# Mutations in an antibody Fv against a DNA starvation/stationary phase protection protein

The target is a DNA starvation/stationary phase protection protein from Eubacteriales.

Target sequence: MNLINKLNIFLADQQIFYVKLHNLHWYLAGSSFFTLHAKFEELYNQTATVADDVAERILALGGKPIGSVKKALEVSGVRELDDTKIAGQEAVNVLLADVKAFNEASKEIRGLAGEAGDGVTEDQFNGYVGAYEKLIWMLEAYLEK

Starting Fv, numbered sequentially along each chain: VH: QVQLVQSGAELKKPGSSVKVSCKASGYTFTDYPMNWVKQAPGQGLEWIGRIDPKNGETHYNQDFKDKATLTVDKSTNTAYMELSSLRSEDTAVYYCARRGPGGEYDWGQGTLVTVSS VL: DIQMTQSPSTLSASVGDRVTITCKASENGDIVVSWYQQKPGKAPKLLIYGDDILATGVPSRFSGSGSGTDFTLTISSLQPDDFATYYCGQRDSNSWTFGQGTKVEVK

Folding the sequences together gives this model.
């Protein structure tokens, strides 16, 4: 399994997740509205940056980044949401599942990059692992009774 | 691990109907659409339609809209395809197929439906 | 709707040969192709999705390429297990269409 294919799957995931975070941002309802509405916006802005950084890393490695919505959707494991209202607890559970998947993908890419001697990709994804683990802790803290 | 287990082979007379089942396991049934595909003897693959298990919404190939009816039972994680007014050209292997994460598809083992006078 | 046309319909080859199968879409558009292998009496098995991404557990001798309306499945060195029928497929919002299949047989 090669590094560029894994980077492209991760890129596709970020592209779909960007749209999903907008859905969560718009359809959120309930007592956590102001806090989660702002958090989802923060996250989709960060996701746009991650997508761009990963796409440009693919280019720097001589690969071809996924740049169409149809191809991103066909490649991504991120599941889109319906255009219907969602309560804060459910929204955070949905988000947590995706971020856990991104953390596992980041660890895998970090390992593949290390084996290939690609210290730049390895360092980039090590940073993502740190960021995702922090986010997972925060989301789990939100879900605690 | 995803598994799609289909009901057994059926021998039917013209004019009757048949209901083929597809029991899903190894994933959250309501998260992914279930597709049905026909393969007549010696022929290629032909999409029949799909059903969203979450809400029962269906989309059919125009050629099958008056032939096939797709349903689900969420309590048993089972998708169904009913074929009506059977004719000899309905003789085929019928597959269920679930689109998985990352664009992957998992297929059932197939159900042979034979329509003979 | 978009139609997918495969060529050749049948291909005779020997172990070790490089095999190339093509799939052409009837319309230019945002086409994304998957490739499937099917052996007699078995369900189709996914080989390639997203035009060129190898499915889990598929040997690296399989590869996909192409864009626009023209797509190719390549087997770099044919193995005995690779004699089978191959289908391309693509999905849009309201349909899932397959090529008519390419049978790869022993020369």
């Amino acid at each position: 399994m090669n590094l560029i294919n894994k980077l492209n799957i991760f890129l596709a995931d970020q592209q779909i997740f960007y749209v999903k975070l907008h859905n969560l941002h718009w359809y959120l309802a309930g007592s956590s509205f102001f806090t989660l509405h702002a958090k989802f916006e923060e996250l989709y802005n960060q996701t746009a940056t991650v997508a761009d950084d990963v796409a440009e890393r693919i280019l720097a490695l001589g690969g071809k980044p996924i740049g169409s919505v149809k191809k991103a959707l066909e490649v991504s494991g991120v599941r889109e949401l319906d255009d219907t209202k969602i309560a804060g607890q459910e929204a955070v559970n949905v988000l947590l599942a995706d971020v856990k998947a991104f953390n596992e993908a980041s660890k895998e890419i970090r390992g593949l990059a290390g084996e290939a001697g690609d210290g730049v990709t390895e360092d980039q994804f090590n940073g993502y692992v740190g960021a995702y683990e922090k986010l997972i802790w925060m989301l789990e803290a939100y879900l605690e009774k | 691990q995803v598994q799609l287990v289909q009901s057994g082979a059926e021998l039917k007379k013209p004019g009757s109907s048949v209901k083929v089942s597809c029991k899903a396991s190894g994933y959250t049934f309501t998260d992914y659409p279930m597709n049905w595909v026909k393969q007549a003897p010696g022929q290629g693959l032909e999409w029949i339609g799909r059903i969203d298990p979450k809400n029962g919404e269906t989309h059919y190939n125009q050629d099958f809209k008056d032939k096939a009816t797709l349903t689900v039972d969420k309590s048993t994680n089972t998708a169904y395809m009913e074929l009506s007014s059977l004719r000899s050209e309905d003789t085929a292997v019928y597959y269920c197929a679930r689109r998985g994460p990352g664009g992957e598809y998992d297929w059932g083992q197939g159900t042979l439906v034979t329509v003979s006078s | 709707d978009i139609q997918m046309t495969q060529s050749p319909s049948t291909l005779s080859a020997s172990v070790g040969d490089r095999v190339t199968i093509t799939c052409k879409a009837s319309e230019n558009g945002d086409i994304v192709v998957s490739w499937y292998q099917q052996k007699p009496g078995k369900a189709p098995k996914l080989l390639i999705y997203g035009d060129d991404i190898l499915a889990t557990g598929v040997p690296s001798r399989f590869s996909g390429s192409g864009s626009g309306t023209d797509f190719t499945l390549t087997i770099s060195s044919l193995q005995p297990d690779d004699f089978a029928t191959y289908y391309c497929g693509q999905r849009d919002s309201n349909s899932w269409t397959f090529g008519q299949g390419t049978k790869v047989e022993v020369k």

Nothing here is measured in a laboratory: all structures and binding effects are computational predictions.

1. The first variant combines light-chain D30E and I53A. In the starting design, the initial incumbent, D30 of CDR-L1 rests against target K70 and hydrogen-bonds to it through the backbone, while I53 of CDR-L2 lies against target I9 and V75. This variant is predicted to bind far less strongly, and both mutations are discarded. It has no reliably modelled position on the target, so its contacts cannot be described. Alanine removes most of a side chain that covers nonpolar surface, a plausible cost, but the longer acid at position 30 could also contribute.

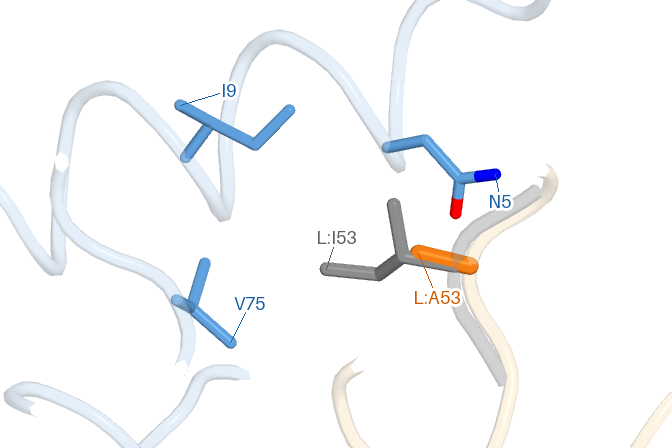
Light-chain I53A near target N5, I9 and V75, with the variant laid onto the earlier design's pose, the old side chain gray, the new one orange and target residues blue. These views use one predicted model apiece and draw its polar contacts as dashes; a bond that most other predictions lack is treated as absent in the text.

2. Light-chain I53V, made alone, takes one carbon from the isoleucine that touches target I9 and V75. For this variant, the interface with the target is predicted to be far worse, and the starting design remains the incumbent. Again the binder's placement is uncertain. Valine is still hydrophobic and branched, which suggests that greasy character is insufficient and that the patch needs the full reach of isoleucine. Shortening this residue could therefore explain the first variant too.

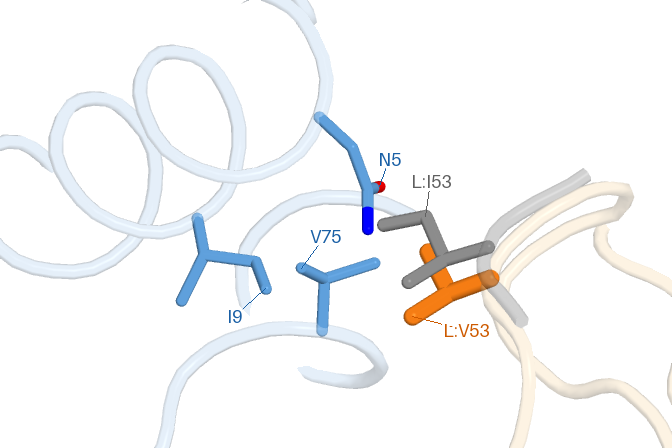
Light-chain I53V with target N5, I9 and V75.

3. Heavy-chain D31E lengthens an acid in CDR-H1. The aspartate lies against target R79 and holds it with a salt bridge and a backbone hydrogen bond. Swapping in D31E is expected to leave an about equally good binder, and it is not carried forward. Glutamate keeps the salt bridge but gives up the hydrogen bond and the close packing. The charge pairing seems to be the useful part of this contact, and either acid can supply it.

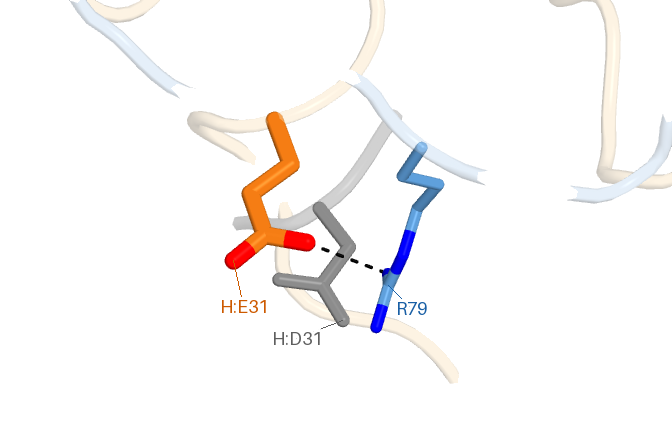
Heavy-chain D31E with target R79.

4. Light-chain D30T and D92M replace two acids near target K70. D30 has side-by-side contact and a backbone hydrogen bond with the lysine, whereas D92, in CDR-L3, only grazes it. The binder bearing both is predicted to fall far short of the incumbent, and neither is kept. No dependable binding geometry emerges. Removing so much negative charge near a lysine may weaken the attraction, or either new side chain may disturb its loop; the pair does not reveal which mutation is responsible.

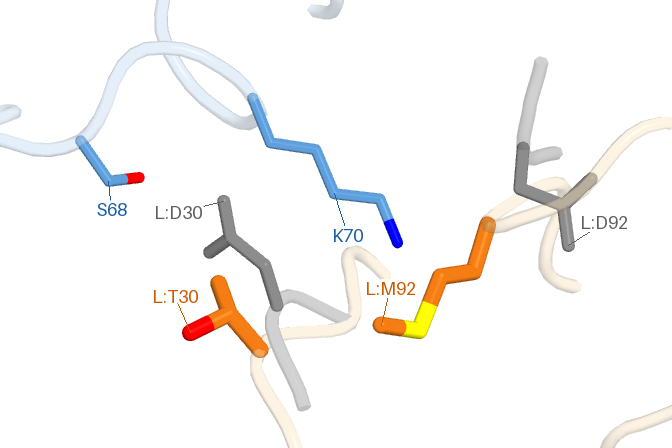
Light-chain D30T and D92M with target S68 and K70.

5. Light-chain D52E extends a CDR-L2 acid that only brushes target N5 and K71. With D52E, the binder is expected to bind more tightly, and this variant becomes the incumbent. The glutamate makes the same marginal contacts, and heavy-chain D31 loses its backbone hydrogen bond to target R79, so the contacts do not explain the gain. One possibility is that the longer side chain brings its negative charge nearer to K71.

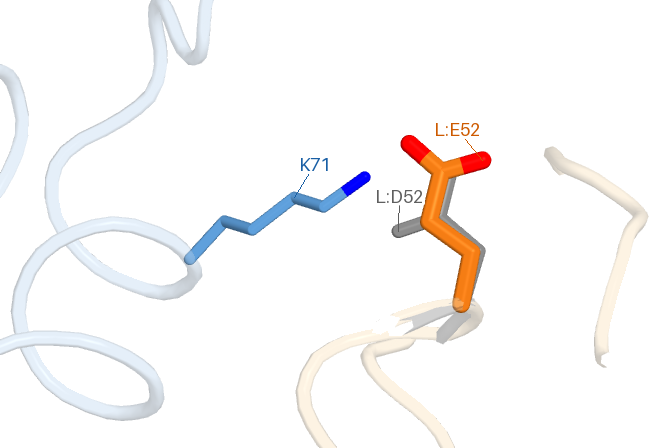
Light-chain D52E with target K71.

6. Heavy-chain Y32D puts an acid in CDR-H1 in place of a tyrosine that makes only glancing contact with target R79. The Y32D variant is predicted to bind more strongly, and it takes over as the incumbent, with light-chain E52 retained. The aspartate forms a salt bridge with R79, and heavy-chain P101 now lies against that arginine as well. Among the positive charges nearby, heavy-chain K54 is no longer close to R79, but heavy-chain R98 now is. The gain likely comes from exchanging a little-used ring for a short acid well placed to meet the arginine.

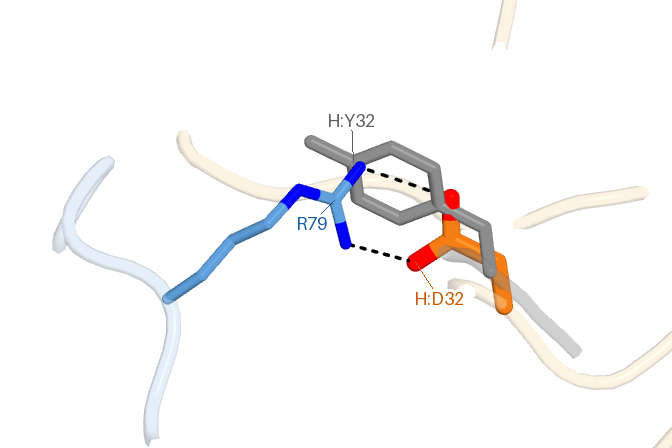
Heavy-chain Y32D with target R79.

7. Heavy-chain E104R and Y105H alter neighbouring positions in CDR-H3. E104 has no lasting contact with the target, and Y105 just reaches target E74. For this variant, the interface is predicted to bind better, and both mutations join the incumbent. R104 hydrogen-bonds to the backbone of target G77, although it also brings a positive charge close to target R79. H105 has no persistent contact. Arginine is a long hydrogen-bond donor, well suited to reaching a carbonyl in a loop, so the new bond is a reasonable explanation. Neither mutation is tested alone, however, and the credit belongs to the pair.

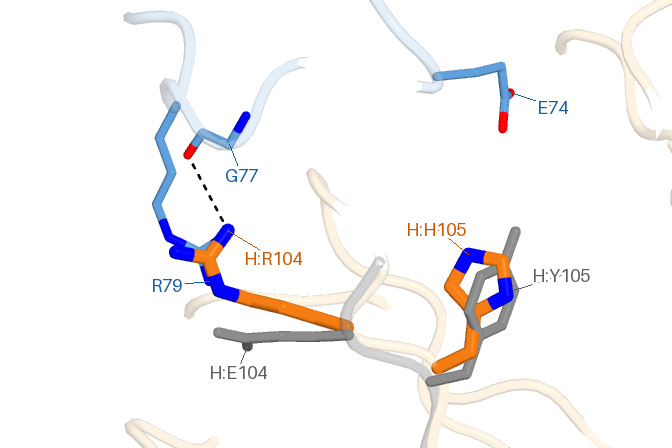
Heavy-chain E104R and Y105H with target E74, G77 and R79.

8. Light-chain D51W places a large aromatic residue in CDR-L2, where the aspartate sits against target K71 and forms a salt bridge with it. Swapping in D51W is predicted to leave a weaker binder, so the incumbent stands. Tryptophan spreads over target K70, K71 and E74 but cannot pair with a charge. Elsewhere, heavy-chain R99 loses its salt bridge to E74 and heavy-chain P101 leaves target G77. Light-chain D30 trades its backbone hydrogen bond to K70 for a salt bridge, and light-chain L54 gains a backbone hydrogen bond to target N5. On this charged helix, broader coverage apparently does not repay the disruption of the existing ion pairs.

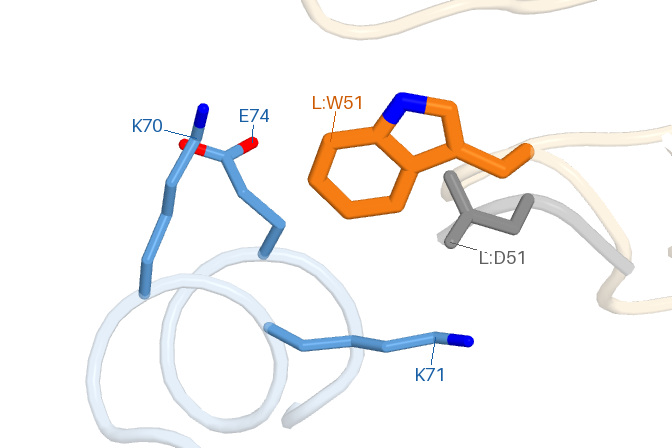
Light-chain D51W with target K70, K71 and E74.

9. Light-chain Y49G removes the side chain of a framework tyrosine that rests on target V75. The binder bearing Y49G is predicted to underperform the incumbent by a wide margin and is set aside. Glycine scarcely reaches V75. Light-chain I53 loses a contact it has acquired with target N5, and heavy-chain R104 withdraws from target G77 and R79. Heavy-chain R99 moves against target E74 and hydrogen-bonds to the backbone of target L73 and E74, evidently without compensating. The ring probably serves both to cover V75 and to steady the surrounding interface.

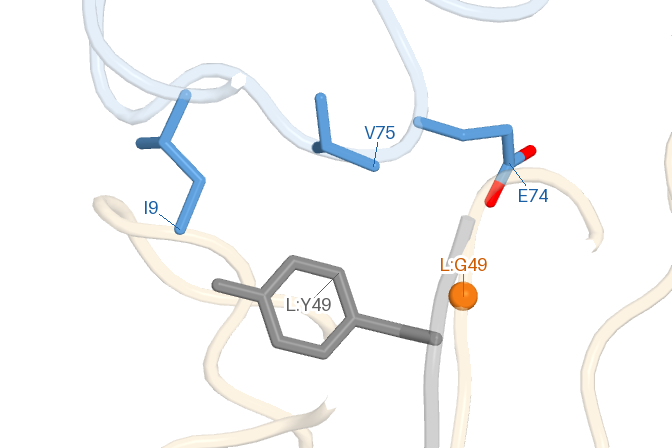
Light-chain Y49G with target I9, E74 and V75.

10. Light-chain R91A truncates a CDR-L3 arginine that forms a salt bridge with target E74 and a backbone hydrogen bond to target K70. With R91A, the binder is expected to bind about as tightly, and the incumbent is unchanged. Alanine loses the salt bridge but keeps the backbone bond. Heavy-chain G102 gains a backbone-to-backbone hydrogen bond with E74, while packing is lost between heavy-chain P101 and target G77 and between light-chain D30 and K70. This salt bridge may be dispensable because heavy-chain R99 already pairs with E74.

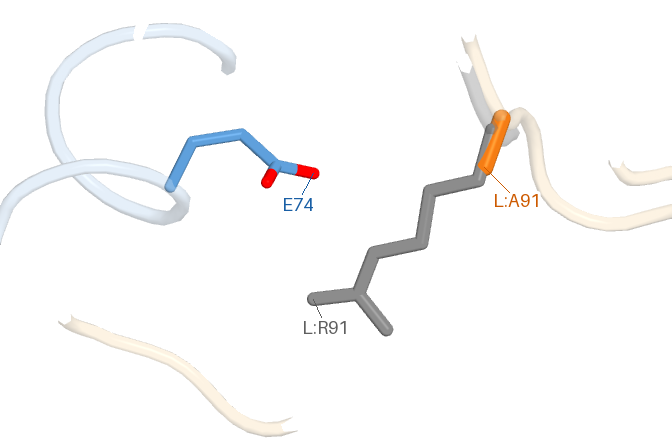
Light-chain R91A with target E74.

11. Heavy-chain R104V is combined with light-chain D92N. R104 hydrogen-bonds to the backbone of target G77 and lies near target R79, while D92 is at the fringe of target K70. This variant is predicted to bind less strongly and is not adopted. Neither new residue keeps a steady hold on the target, and light-chain Q90 and R91 both lose their hydrogen bonds to K70. Valine cannot replace arginine as a side-chain donor, and neutralising D92 may loosen the site around the lysine. Either or both could account for the decline.

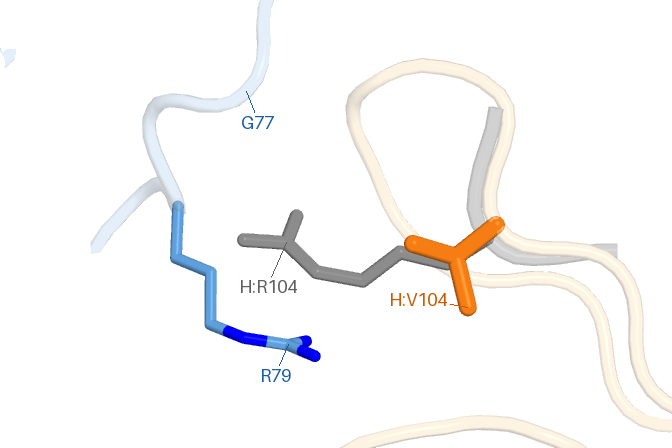
Heavy-chain R104V with target G77 and R79.

12. Light-chain D30M gives CDR-L1 a flexible, uncharged side chain where aspartate leans on target K70 and bonds to it through the backbone. For the D30M variant, the modelled interface binds about as well, and the incumbent keeps its aspartate. Methionine preserves both interactions and also touches target S68. A negative charge at position 30 thus appears unnecessary, and its loss alone is unlikely to explain the fourth variant.

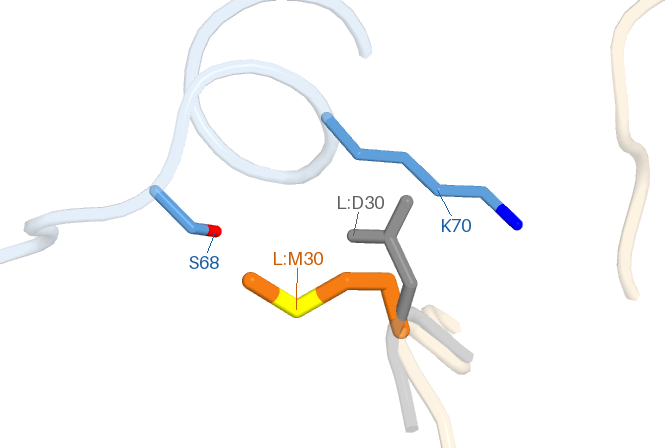
Light-chain D30M with target S68 and K70.

13. Light-chain Y49F removes only the hydroxyl from the framework tyrosine lying over target V75. Swapping in Y49F is predicted to leave a binder of much the same strength, and the tyrosine stays. Phenylalanine covers V75 in the same way. Taken with the glycine result, this points to the ring as the working part of the residue.

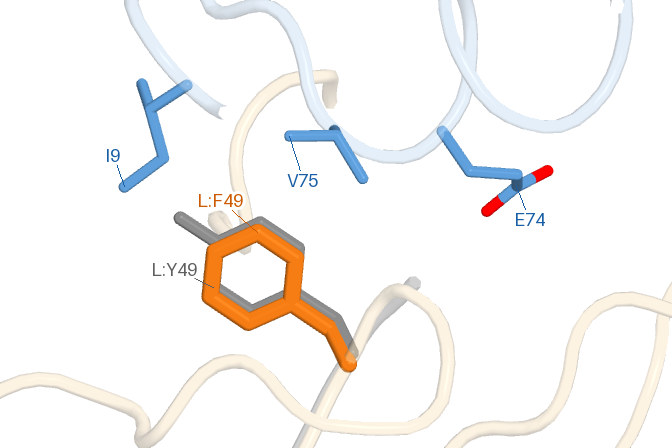
Light-chain Y49F with target I9, E74 and V75.

14. Light-chain V32L enlarges a CDR-L1 side chain nestled against target K70, K71 and E74. The binder bearing V32L is predicted to perform much like the incumbent and does not replace it. Leucine touches the same residues. Heavy-chain G102 gains a backbone hydrogen bond with E74, and heavy-chain R104 settles against target G77 and R79. In exchange, heavy-chain P101 leaves G77, light-chain I53 leaves target N5, and light-chain Q90 loses its hydrogen bond to K70. The shifts appear to cancel, with either aliphatic residue suiting the hydrocarbon stems of these charged side chains.

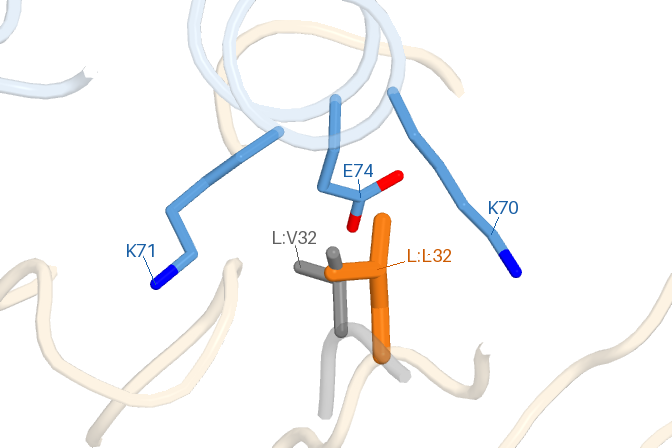
Light-chain V32L with target K70, K71 and E74.

15. Heavy-chain G102R adds a long, basic side chain to a CDR-H3 glycine whose backbone hydrogen-bonds to that of target S76. With G102R, the binder is expected to bind less tightly, and the glycine is retained. The backbone bond survives, and the arginine touches target I9 and G77, but its charge comes close to target K6. Heavy-chain R104 also loses its hydrogen bond to G77. Repulsion and the disturbed neighbour probably outweigh the added surface.

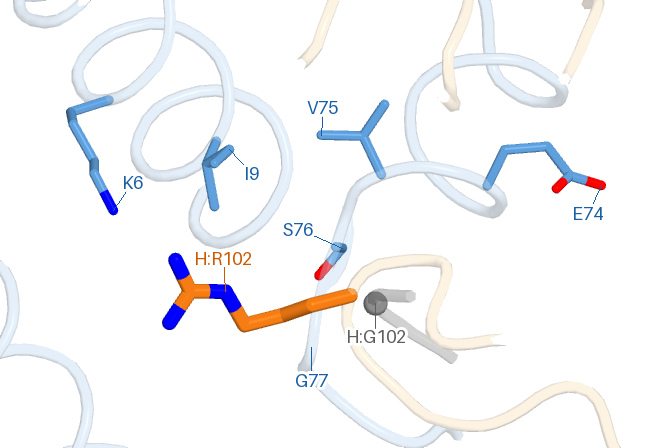
Heavy-chain G102R with target K6, I9, E74, V75, S76 and G77.

16. Heavy-chain D32E lengthens the CDR-H1 aspartate that forms a salt bridge with target R79. The D32E variant is predicted to bind less strongly, and the incumbent is kept. Glutamate maintains the bridge and lies against R79, and heavy-chain G102 gains a backbone hydrogen bond with target E74. Heavy-chain P101, however, loses contact with both target G77 and R79. The extra methylene may displace the proline, so acid length seems to matter here in a way it does not at heavy-chain position 31.

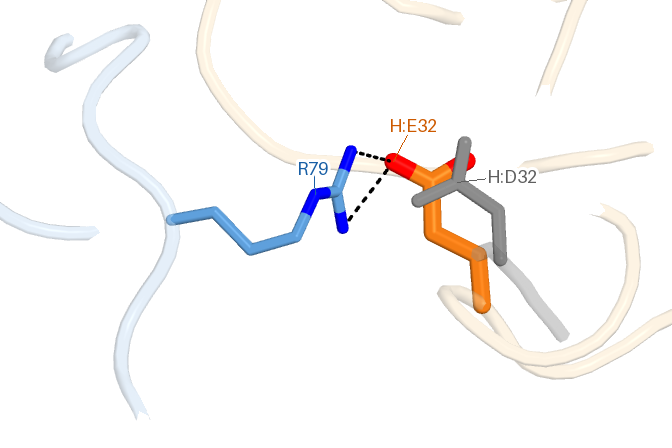
Heavy-chain D32E with target R79.

The best design overall is the seventh variant, carrying light-chain D52E and heavy-chain Y32D, E104R and Y105H. It is predicted to bind far better than the starting design, and its interface is modelled with confidence. In this model light-chain E52 forms a salt bridge with target K71, a contact not evident when the mutation first appears.

Final Fv: VH: QVQLVQSGAELKKPGSSVKVSCKASGYTFTDDPMNWVKQAPGQGLEWIGRIDPKNGETHYNQDFKDKATLTVDKSTNTAYMELSSLRSEDTAVYYCARRGPGGRHDWGQGTLVTVSS VL: DIQMTQSPSTLSASVGDRVTITCKASENGDIVVSWYQQKPGKAPKLLIYGDEILATGVPSRFSGSGSGTDFTLTISSLQPDDFATYYCGQRDSNSWTFGQGTKVEVK

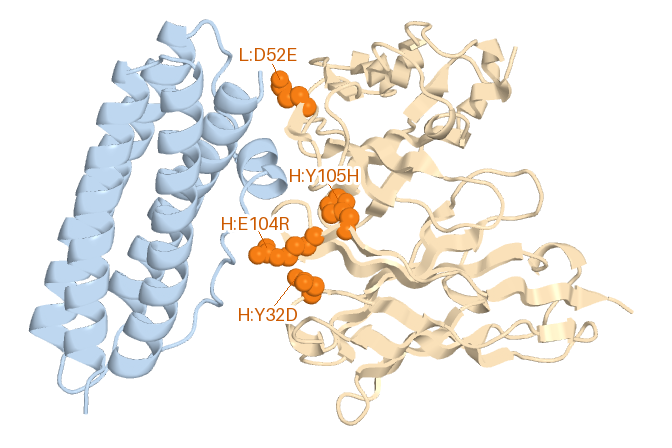
The whole final complex, with the target pale blue, the binder pale orange and side chains that differ from the start as orange spheres.

Against this target, the predictions favor a well-filled nonpolar contact flanked by acids. Target I9 and V75 call for isoleucine at light-chain 53, and V75 also for an aromatic ring, tyrosine or phenylalanine, at light-chain 49. Target K71 is best met by aspartate at light-chain 51 and glutamate at 52. Target R79 takes either acid at heavy-chain 31 but prefers aspartate at 32, with heavy-chain P101 alongside.

Along the target loop at S76 and G77, the predictions favor glycine at heavy-chain 102 and the pairing of heavy-chain R104 with H105, in which the arginine reaches the target backbone. Heavy-chain R99 supplies a partner for target E74, and light-chain Q90 hydrogen-bonds to target K70, though neither is tested by mutation. Light-chain 30 and 91 bond to K70 through their backbones and tolerate methionine and alanine respectively, while light-chain 32 accepts valine or leucine.

The changes to avoid are shortening light-chain I53, removing the ring at light-chain 49, trading the acid at light-chain 51 for bulk, lengthening heavy-chain D32 and placing a positive charge near target K6. Replacing light-chain D92 also warrants caution, although it fares badly only in the company of other mutations and is never tested alone.